# Minibinder variants against a CYTH domain-containing protein

An arginine on a loop stands out at this site on the target, a CYTH domain-containing protein, bringing a long, charged side chain to a surface rich in aliphatic and aromatic residues. The binder is a 63-residue miniprotein that meets this surface with two helices. All structures and outcomes here come from computational prediction, not from measurement.

Target sequence: MSAEIERKYTVKDQSYRQESIECKYYKQGYISIDKERTVRIRISGNNAFITLKGVTTGCTRKEFEYPIPVADAAEMLGSLCLPSIIEKKRYIYPYAGHKWEIDEFMGNNDGLVIAEIELKSESEQFDLPPFIETEVTGDPRYYNSNLAKHPYKTWKEKE

Starting binder: GRKMTRKDLENMKEFMEDMMILALYANKGASPEERKEEYRLLSGAYDILYPLFAREVEENERQ

Here is the predicted structure of the unmutated complex.
């Protein structure tokens, strides 16, 4: 949350699993995916949240995140979100002084793995873990909001 | 996290209402049908969330 600077990569193998310190399952959907305004429902473990971002009032963007009952989140995911629900496992992988988050997608996005690192500045130096393949930072196809409309399984149909 | 306050409830309400208005009138990249659907989704979510949060705020204020 603190920094908006991040880099995204594909991976070439699953070796991050052996050294990861945490793995959590996420199920999430989007009620709104306008770049300026997003509304996301997320379930992770025994917790669920609604996240509201992006309506600009004056010089500031309003952001809210609030816990909600898991049962209500499940109902909303089933009936009030855009059709492509995102399911993924997130591994936390510490490496050379940085925290990497590796998302293994499932369901409609099965086969997709995205590694992310959050940086303090655009010029911050960091080492790449051995499983990193190709940088995809800035490719809109890999945004969670885009995956909600154009899931990974449909990408091969355009090749 | 933290318990929802009355101020949080009012901020969430304003946020959701603004989003519903923007869905209808400001989403340049969406067809009329897409805007109507976004409104329906937001309105449906609001109808679930607002009573839930309002009851939580009342409960918290009674502590």
């Amino acid at each position: 949350m603190s920094a908006e600077i991040e880099r995204k990569y594909t991976v070439k193998d699953q070796s991050y699993r052996q050294e990861s310190i945490e793995c959590k399952y996420y199920k999430q959907g989007y009620i709104s995916i306008d770049k300026e305004r997003t509304v996301r429902i997320r379930i992770s473990g025994n917790n669920a949240f609604i996240t509201l971002k992006g309506v600009t009032t004056g010089c500031t963007r309003k952001e809210f995140e609030y816990p909600i009952p898991v049962a209500d989140a499940a109902e909303m995911l089933g009936s009030l979100c855009l059709p492509s629900i995102i399911e993924k496992k997130r591994y936390i992988y510490p490496y050379a002084g940085h925290k990497w988050e590796i998302d293994e997608f499932m369901g409609n996005n099965d086969g997709l793995v995205i590694a992310e690192i959050e940086l303090k500045s655009e010029s911050e130096q960091f080492d790449l873990p051995p499983f990193i393949e190709t940088e995809v930072t800035g490719d809109p196809r890999y945004y969670n909001s885009n995956l909600a409309k154009h899931p990974y399984k449909t990408w091969k149909e355009k090749e | 996290g933290r318990k929802m306050t009355r101020k949080d409830l009012e901020n969430m309400k304003e946020f959701m209402e603004d989003m519903m208005i923007l869905a209808l009138y400001a989403n340049k990249g969406a067809s009329p049908e897409e805007r109507k659907e976004e409104y329906r989704l937001l309105s449906g979510a609001y109808d679930i969330l607002y009573p839930l949060f309002a009851r939580e705020v009342e409960e918290n204020e009674r502590q």

Each step makes one mutation in the reference, the best design up to that point.

## Step 1: L22G

L22G, in helix 1, greatly improves the modelled interface. The binder's Leu22 rests against target Arg37, whereas glycine hydrogen-bonds to that arginine through its backbone. Removing the side chain probably lets the arginine reach the main chain. New packing also appears elsewhere, including binder Met19 against target Leu52. This variant becomes the reference.

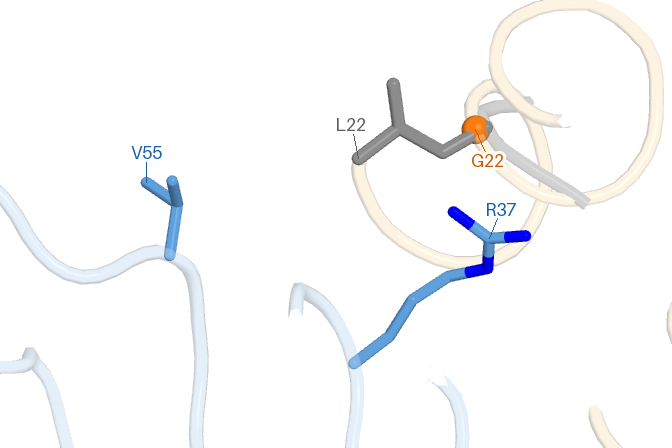
L22G near target Arg37 and Val55, with the old side chain in gray, the new residue in orange and target residues in blue. Throughout, dashed lines are the polar contacts of just the one model drawn; only those that persist from model to model count as bonds in the text.

## Step 2: F15Y

With F15Y in helix 1, the modelled interface deteriorates sharply. Binder Phe15 lies across target Leu52 to Gly54 and Lys62 to Phe64. Tyrosine adds hydrogen bonds to the backbone of Gly54 and Lys62 but loses Lys53 and Glu63, and the bond from binder Gly22 to target Arg37 disappears. Accommodating the hydroxyl may shift the helix at a cost the new bonds cannot repay. Phe15 stays.

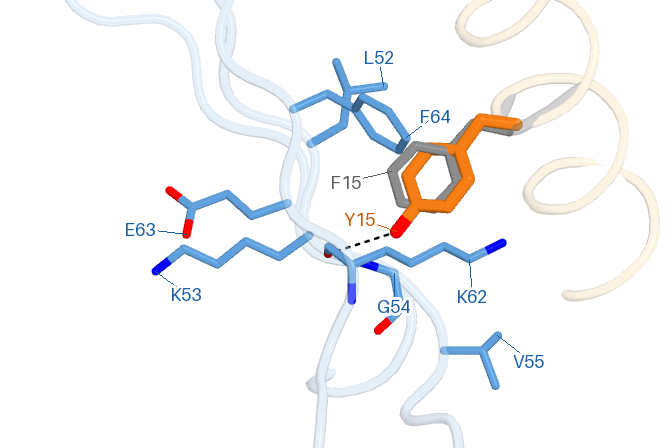
F15Y among target Leu52, Gly54, Lys62, Phe64 and their neighbours.

## Step 3: A23D

A23D leaves the modelled interface about level and is not kept. Ala23, in the binder's first helix, only grazes target Arg37, and aspartate finds no lasting partner despite its complementary charge. Elsewhere, gains such as binder Met16 on target Val39 may offset the packing that binder Phe15 loses.

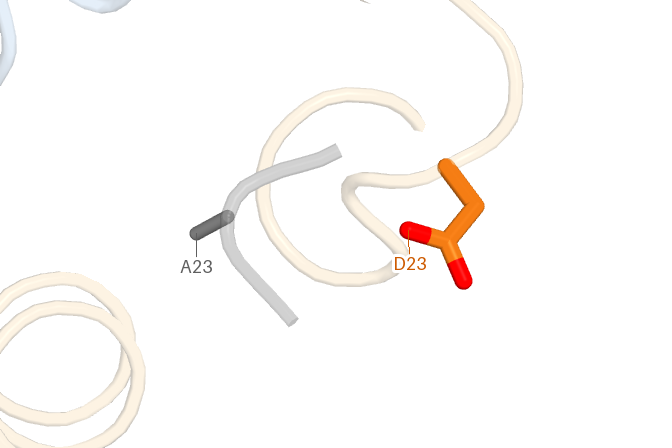
A23D, with the old binder superimposed on the new pose and no target residue near enough to draw.

## Step 4: E38F

A large deterioration of the modelled interface follows E38F, in helix 2. Binder Glu38 hydrogen-bonds to target Ser32 and forms a salt bridge with Arg37. A phenyl ring can do neither, which may be why this variant cannot be placed reliably on the target. The reference keeps its glutamate.

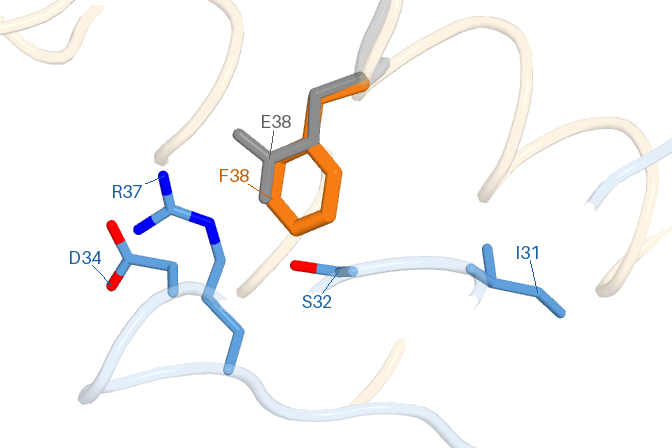
E38F overlaid on the earlier design's pose, beside target Ile31, Ser32, Asp34 and Arg37.

## Step 5: A23L

The modelled interface deteriorates markedly with A23L, so alanine remains. Leucine turns the faint contact with target Arg37 into no persistent contact, while binder Phe15 loses target Lys62 and Glu63, and binder Met19 loses target Leu52. Aspartate also cost Phe15 some packing without a penalty, so the contacts do not fully explain this result.

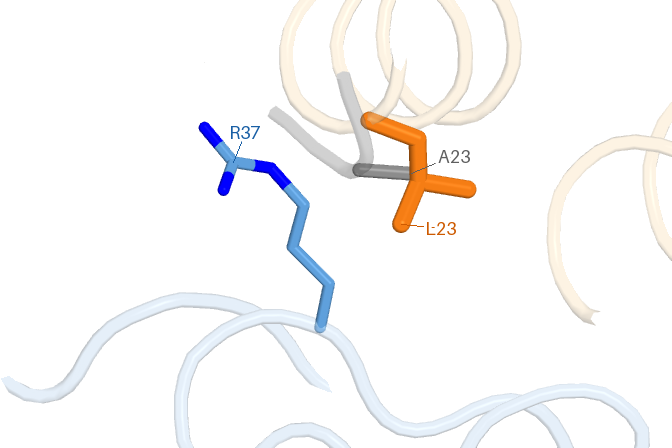
A23L next to target Arg37.

## Step 6: M12F

M12F, in helix 1, improves the modelled interface and joins L22G in the reference. Methionine only brushes target Leu52 and Phe64, while phenylalanine settles against Leu52 and Tyr66. The rigid ring plausibly covers these hydrophobic strand residues better. Binder Asp8 also gains a backbone hydrogen bond to target Tyr66, and binder Asp18 a salt bridge with target Arg37, though the binder's Phe15 and Met19 give up some packing.

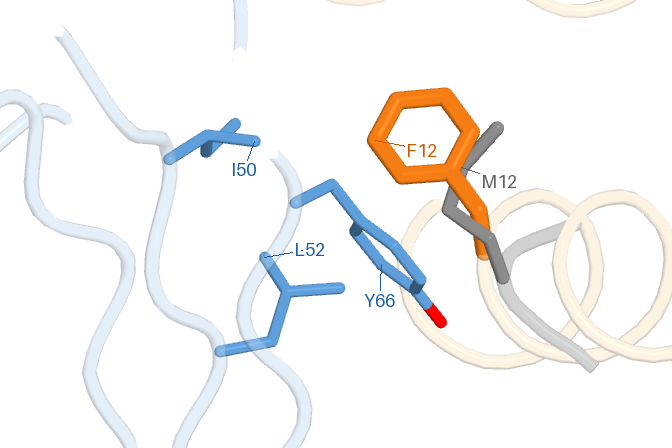
M12F with target Ile50, Leu52 and Tyr66.

## Step 7: F53L

F53L, in helix 2, makes the modelled interface deteriorate severely and is dropped. Binder Phe53 sits against target Tyr66 and Ile68, but with leucine the binder's position becomes uncertain. Hydrophobicity alone seems insufficient, and the ring's reach or flat face may be needed.

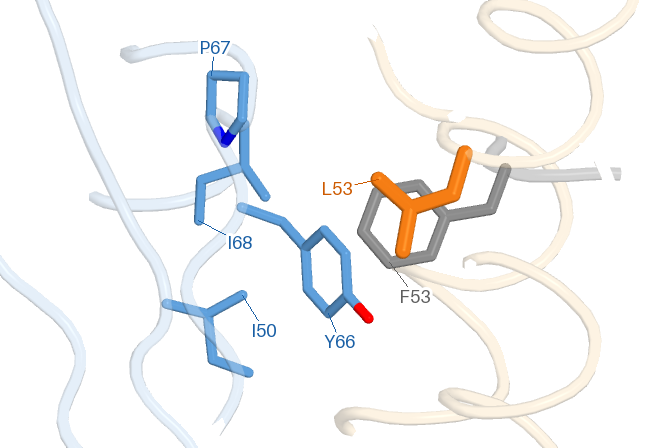
F53L with target Ile50, Tyr66, Pro67 and Ile68.

## Step 8: E38S

Under E38S, the modelled interface deteriorates heavily. Binder Glu38 touches and hydrogen-bonds to target Ser32, whereas the serine variant yields no trustworthy arrangement of the complex. Serine can form hydrogen bonds but is probably too short to stand in, and it lacks the charge. Glu38 is retained.

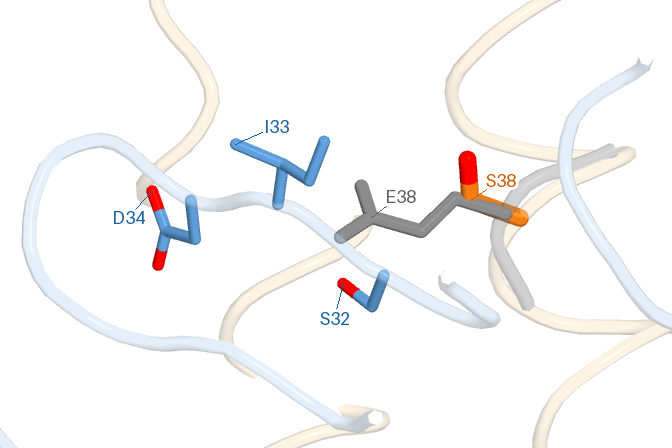
E38S placed on the earlier design's pose, near target Ser32, Ile33 and Asp34.

## Step 9: L41Y

L41Y, in helix 2, brings a steep deterioration of the modelled interface and is set aside. Binder Leu41 contacts target Leu80, and tyrosine extends this to Cys81. However, binder Met16, Asp18 and Leu42 lose target Val39, Arg37 and Ser32, respectively. The stiff ring may fit only by displacing other parts of the binder.

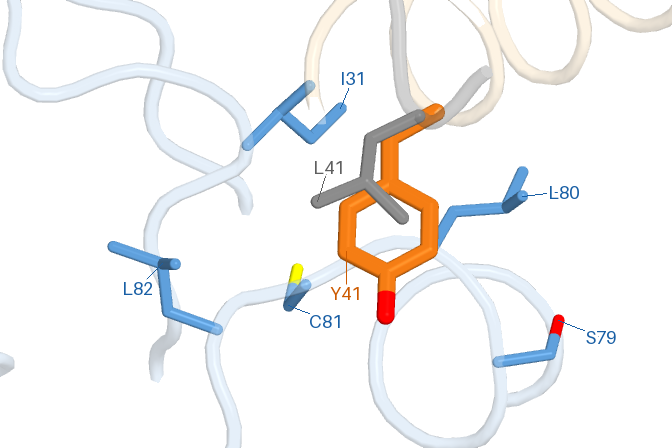
L41Y beside target Ile31 and Ser79 to Leu82.

## Step 10: L49M

The modelled interface deteriorates strongly with L49M, in helix 2. Binder Leu49 nestles among target Ile50, Ile68 and Met76. Methionine loses Ile50, and the salt bridge from binder Asp18 to target Arg37 also goes. Branched leucine probably fills this hollow better than a flexible, unbranched chain, and it stays.

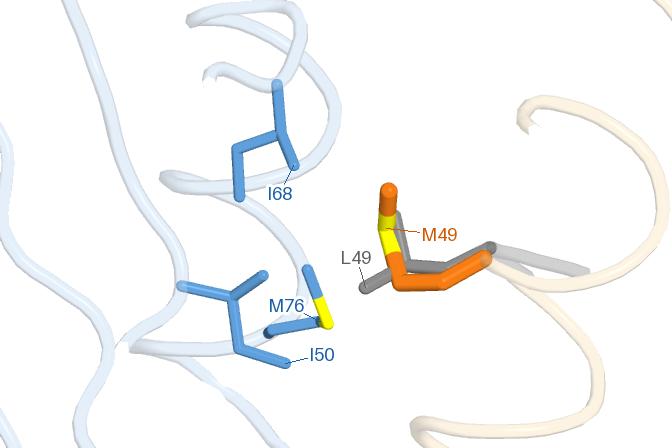
L49M among target Ile50, Ile68 and Met76.

## Step 11: A26I

A26I makes no appreciable difference to the modelled interface. Neither alanine nor isoleucine at this helix 1 position keeps in contact with the target, so the added bulk apparently has nothing to engage. The reference is unchanged.

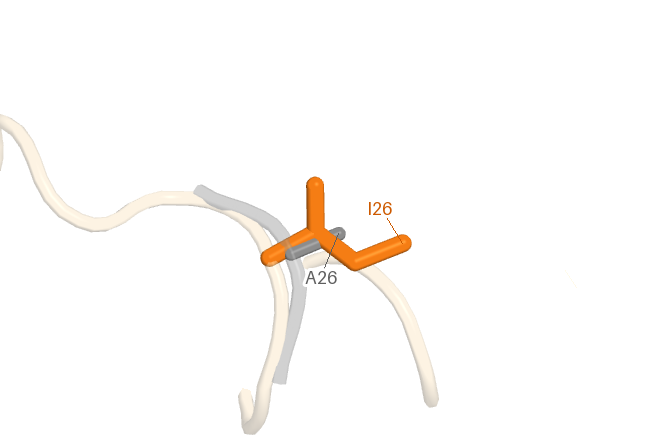
A26I, with no target residue close enough to be shown.

## Step 12: L42M

With L42M in helix 2 comes a major deterioration of the modelled interface. Binder Leu42 lies against target Ile31, Ser32 and Val39, and methionine leaves these for Arg37. Contacts shift elsewhere too: binder Glu38 gains a salt bridge with Arg37, while binder Asp8 loses target Tyr66. The longer chain may disturb the fit around the arginine. Leucine is kept.

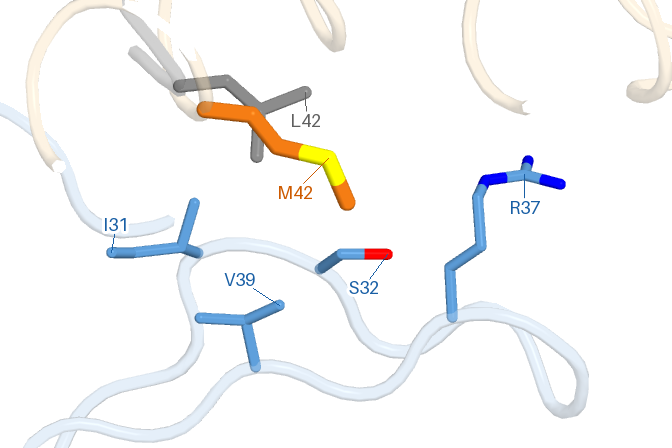
L42M with target Ile31, Ser32, Arg37 and Val39.

## Step 13: E38R

E38R causes the modelled interface to deteriorate greatly and is not adopted. Arginine loses glutamate's hydrogen bond to target Ser32 and finds no stable replacement. Its positive charge may also be unwelcome near target Arg37. Together with the phenylalanine and serine results, this suggests that the position needs glutamate's combination of reach and acidity.

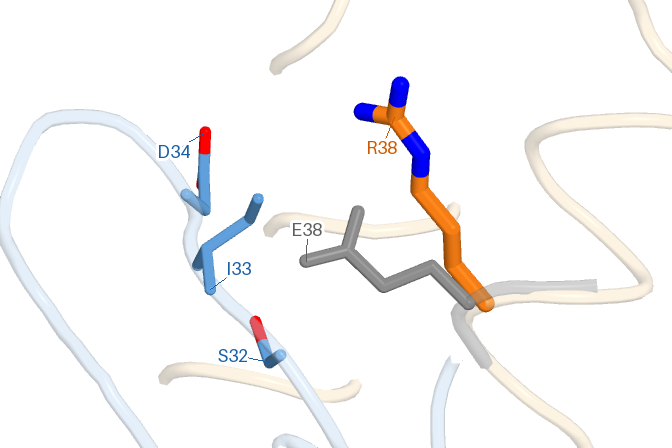
E38R near target Ser32, Ile33 and Asp34.

## Step 14: L41R

The modelled interface improves with L41R, which enters the reference. Arginine keeps leucine's contact with target Leu80, adds Cys81 and Leu82, and hydrogen-bonds to the backbone of target Ile31. Unlike tyrosine, it may be flexible enough to lie along this patch while delivering a donor to the main chain. Binder Phe15 regains target Lys62 and Glu63, although binder Asp8 loses its hydrogen bond to target Tyr66 and binder Phe12 its packing there.

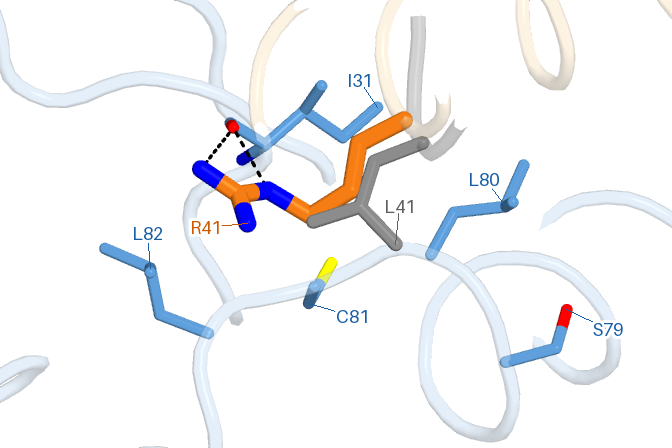
L41R with target Ile31, Ser79, Leu80, Cys81 and Leu82.

## Step 15: L42V

After L42V, the modelled interface holds roughly steady. Leucine presses on target Ile31 and Val39, while the shorter valine just skims Ile31 and Ser32. Helix 1 trades some contacts for others, with binder Met16 moving from target Leu52 to Val39, which may compensate. A smaller branched residue thus seems easier to accommodate than methionine. Leu42 remains in the reference.

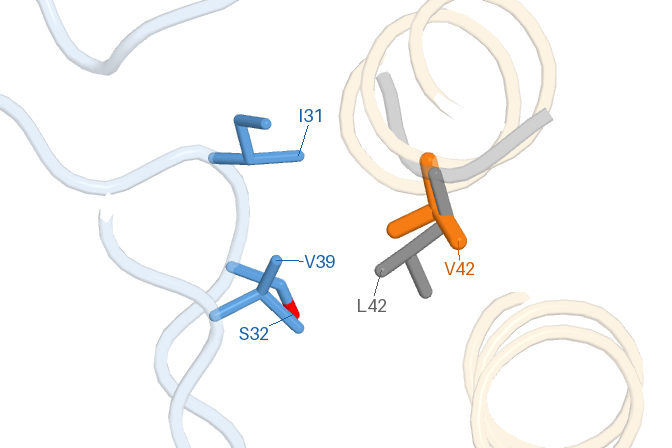
L42V beside target Ile31, Ser32 and Val39.

## Step 16: L52F

L52F, in helix 2, leaves the modelled interface much as it was and is not carried forward. The binder's Leu52 touches target Pro69 and Asp72. Phenylalanine retains only Pro69, and binder Arg41 loses target Cys81. The larger ring appears to be tolerated without adding anything.

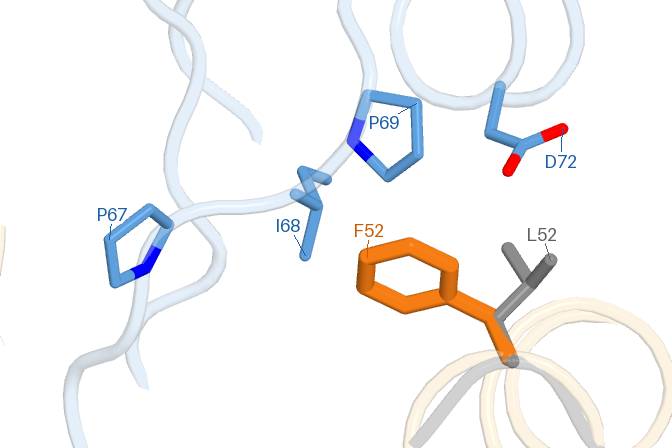
L52F near target Pro67, Ile68, Pro69 and Asp72.

## The design with L22G, M12F and L41R

The best design of the series carries L22G, M12F and L41R. Its modelled interface is greatly improved over the start and is predicted with confidence.

Final binder: GRKMTRKDLENFKEFMEDMMIGALYANKGASPEERKEEYRRLSGAYDILYPLFAREVEENERQ

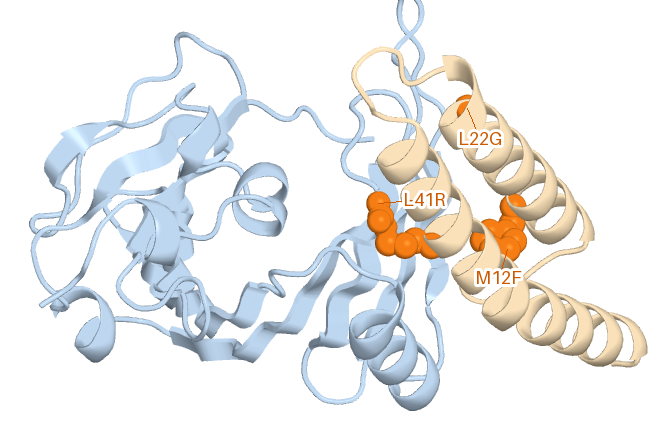
The whole final complex, with the target in pale blue, the binder in pale orange and the mutations L22G, M12F and L41R as orange spheres.

## What the target wants from a binder

On helix 1, the predictions favor phenylalanines at positions 12 and 15, covering the target's strands around Leu52 and Phe64, and glycine at 22, whose backbone bonds to target Arg37. On helix 2, they favor glutamate at 38 for target Ser32 and Arg37, and arginine at 41 for the target's Ile31 backbone and Leu80 to Leu82. The same helix does best with leucine or valine at 42, leucine at 49 against target Ile50, Ile68 and Met76, and phenylalanine at 53 against target Tyr66 and Ile68.

Aspartate at binder position 23, isoleucine at 26 and phenylalanine at 52 make little predicted difference. The predictions disfavor tyrosine at 15 or 41, methionine at 42 or 49, leucine at 23 or 53, and every replacement tried for Glu38. A new local contact, as with either tyrosine, can come with a poorer modelled interface when contacts elsewhere are lost.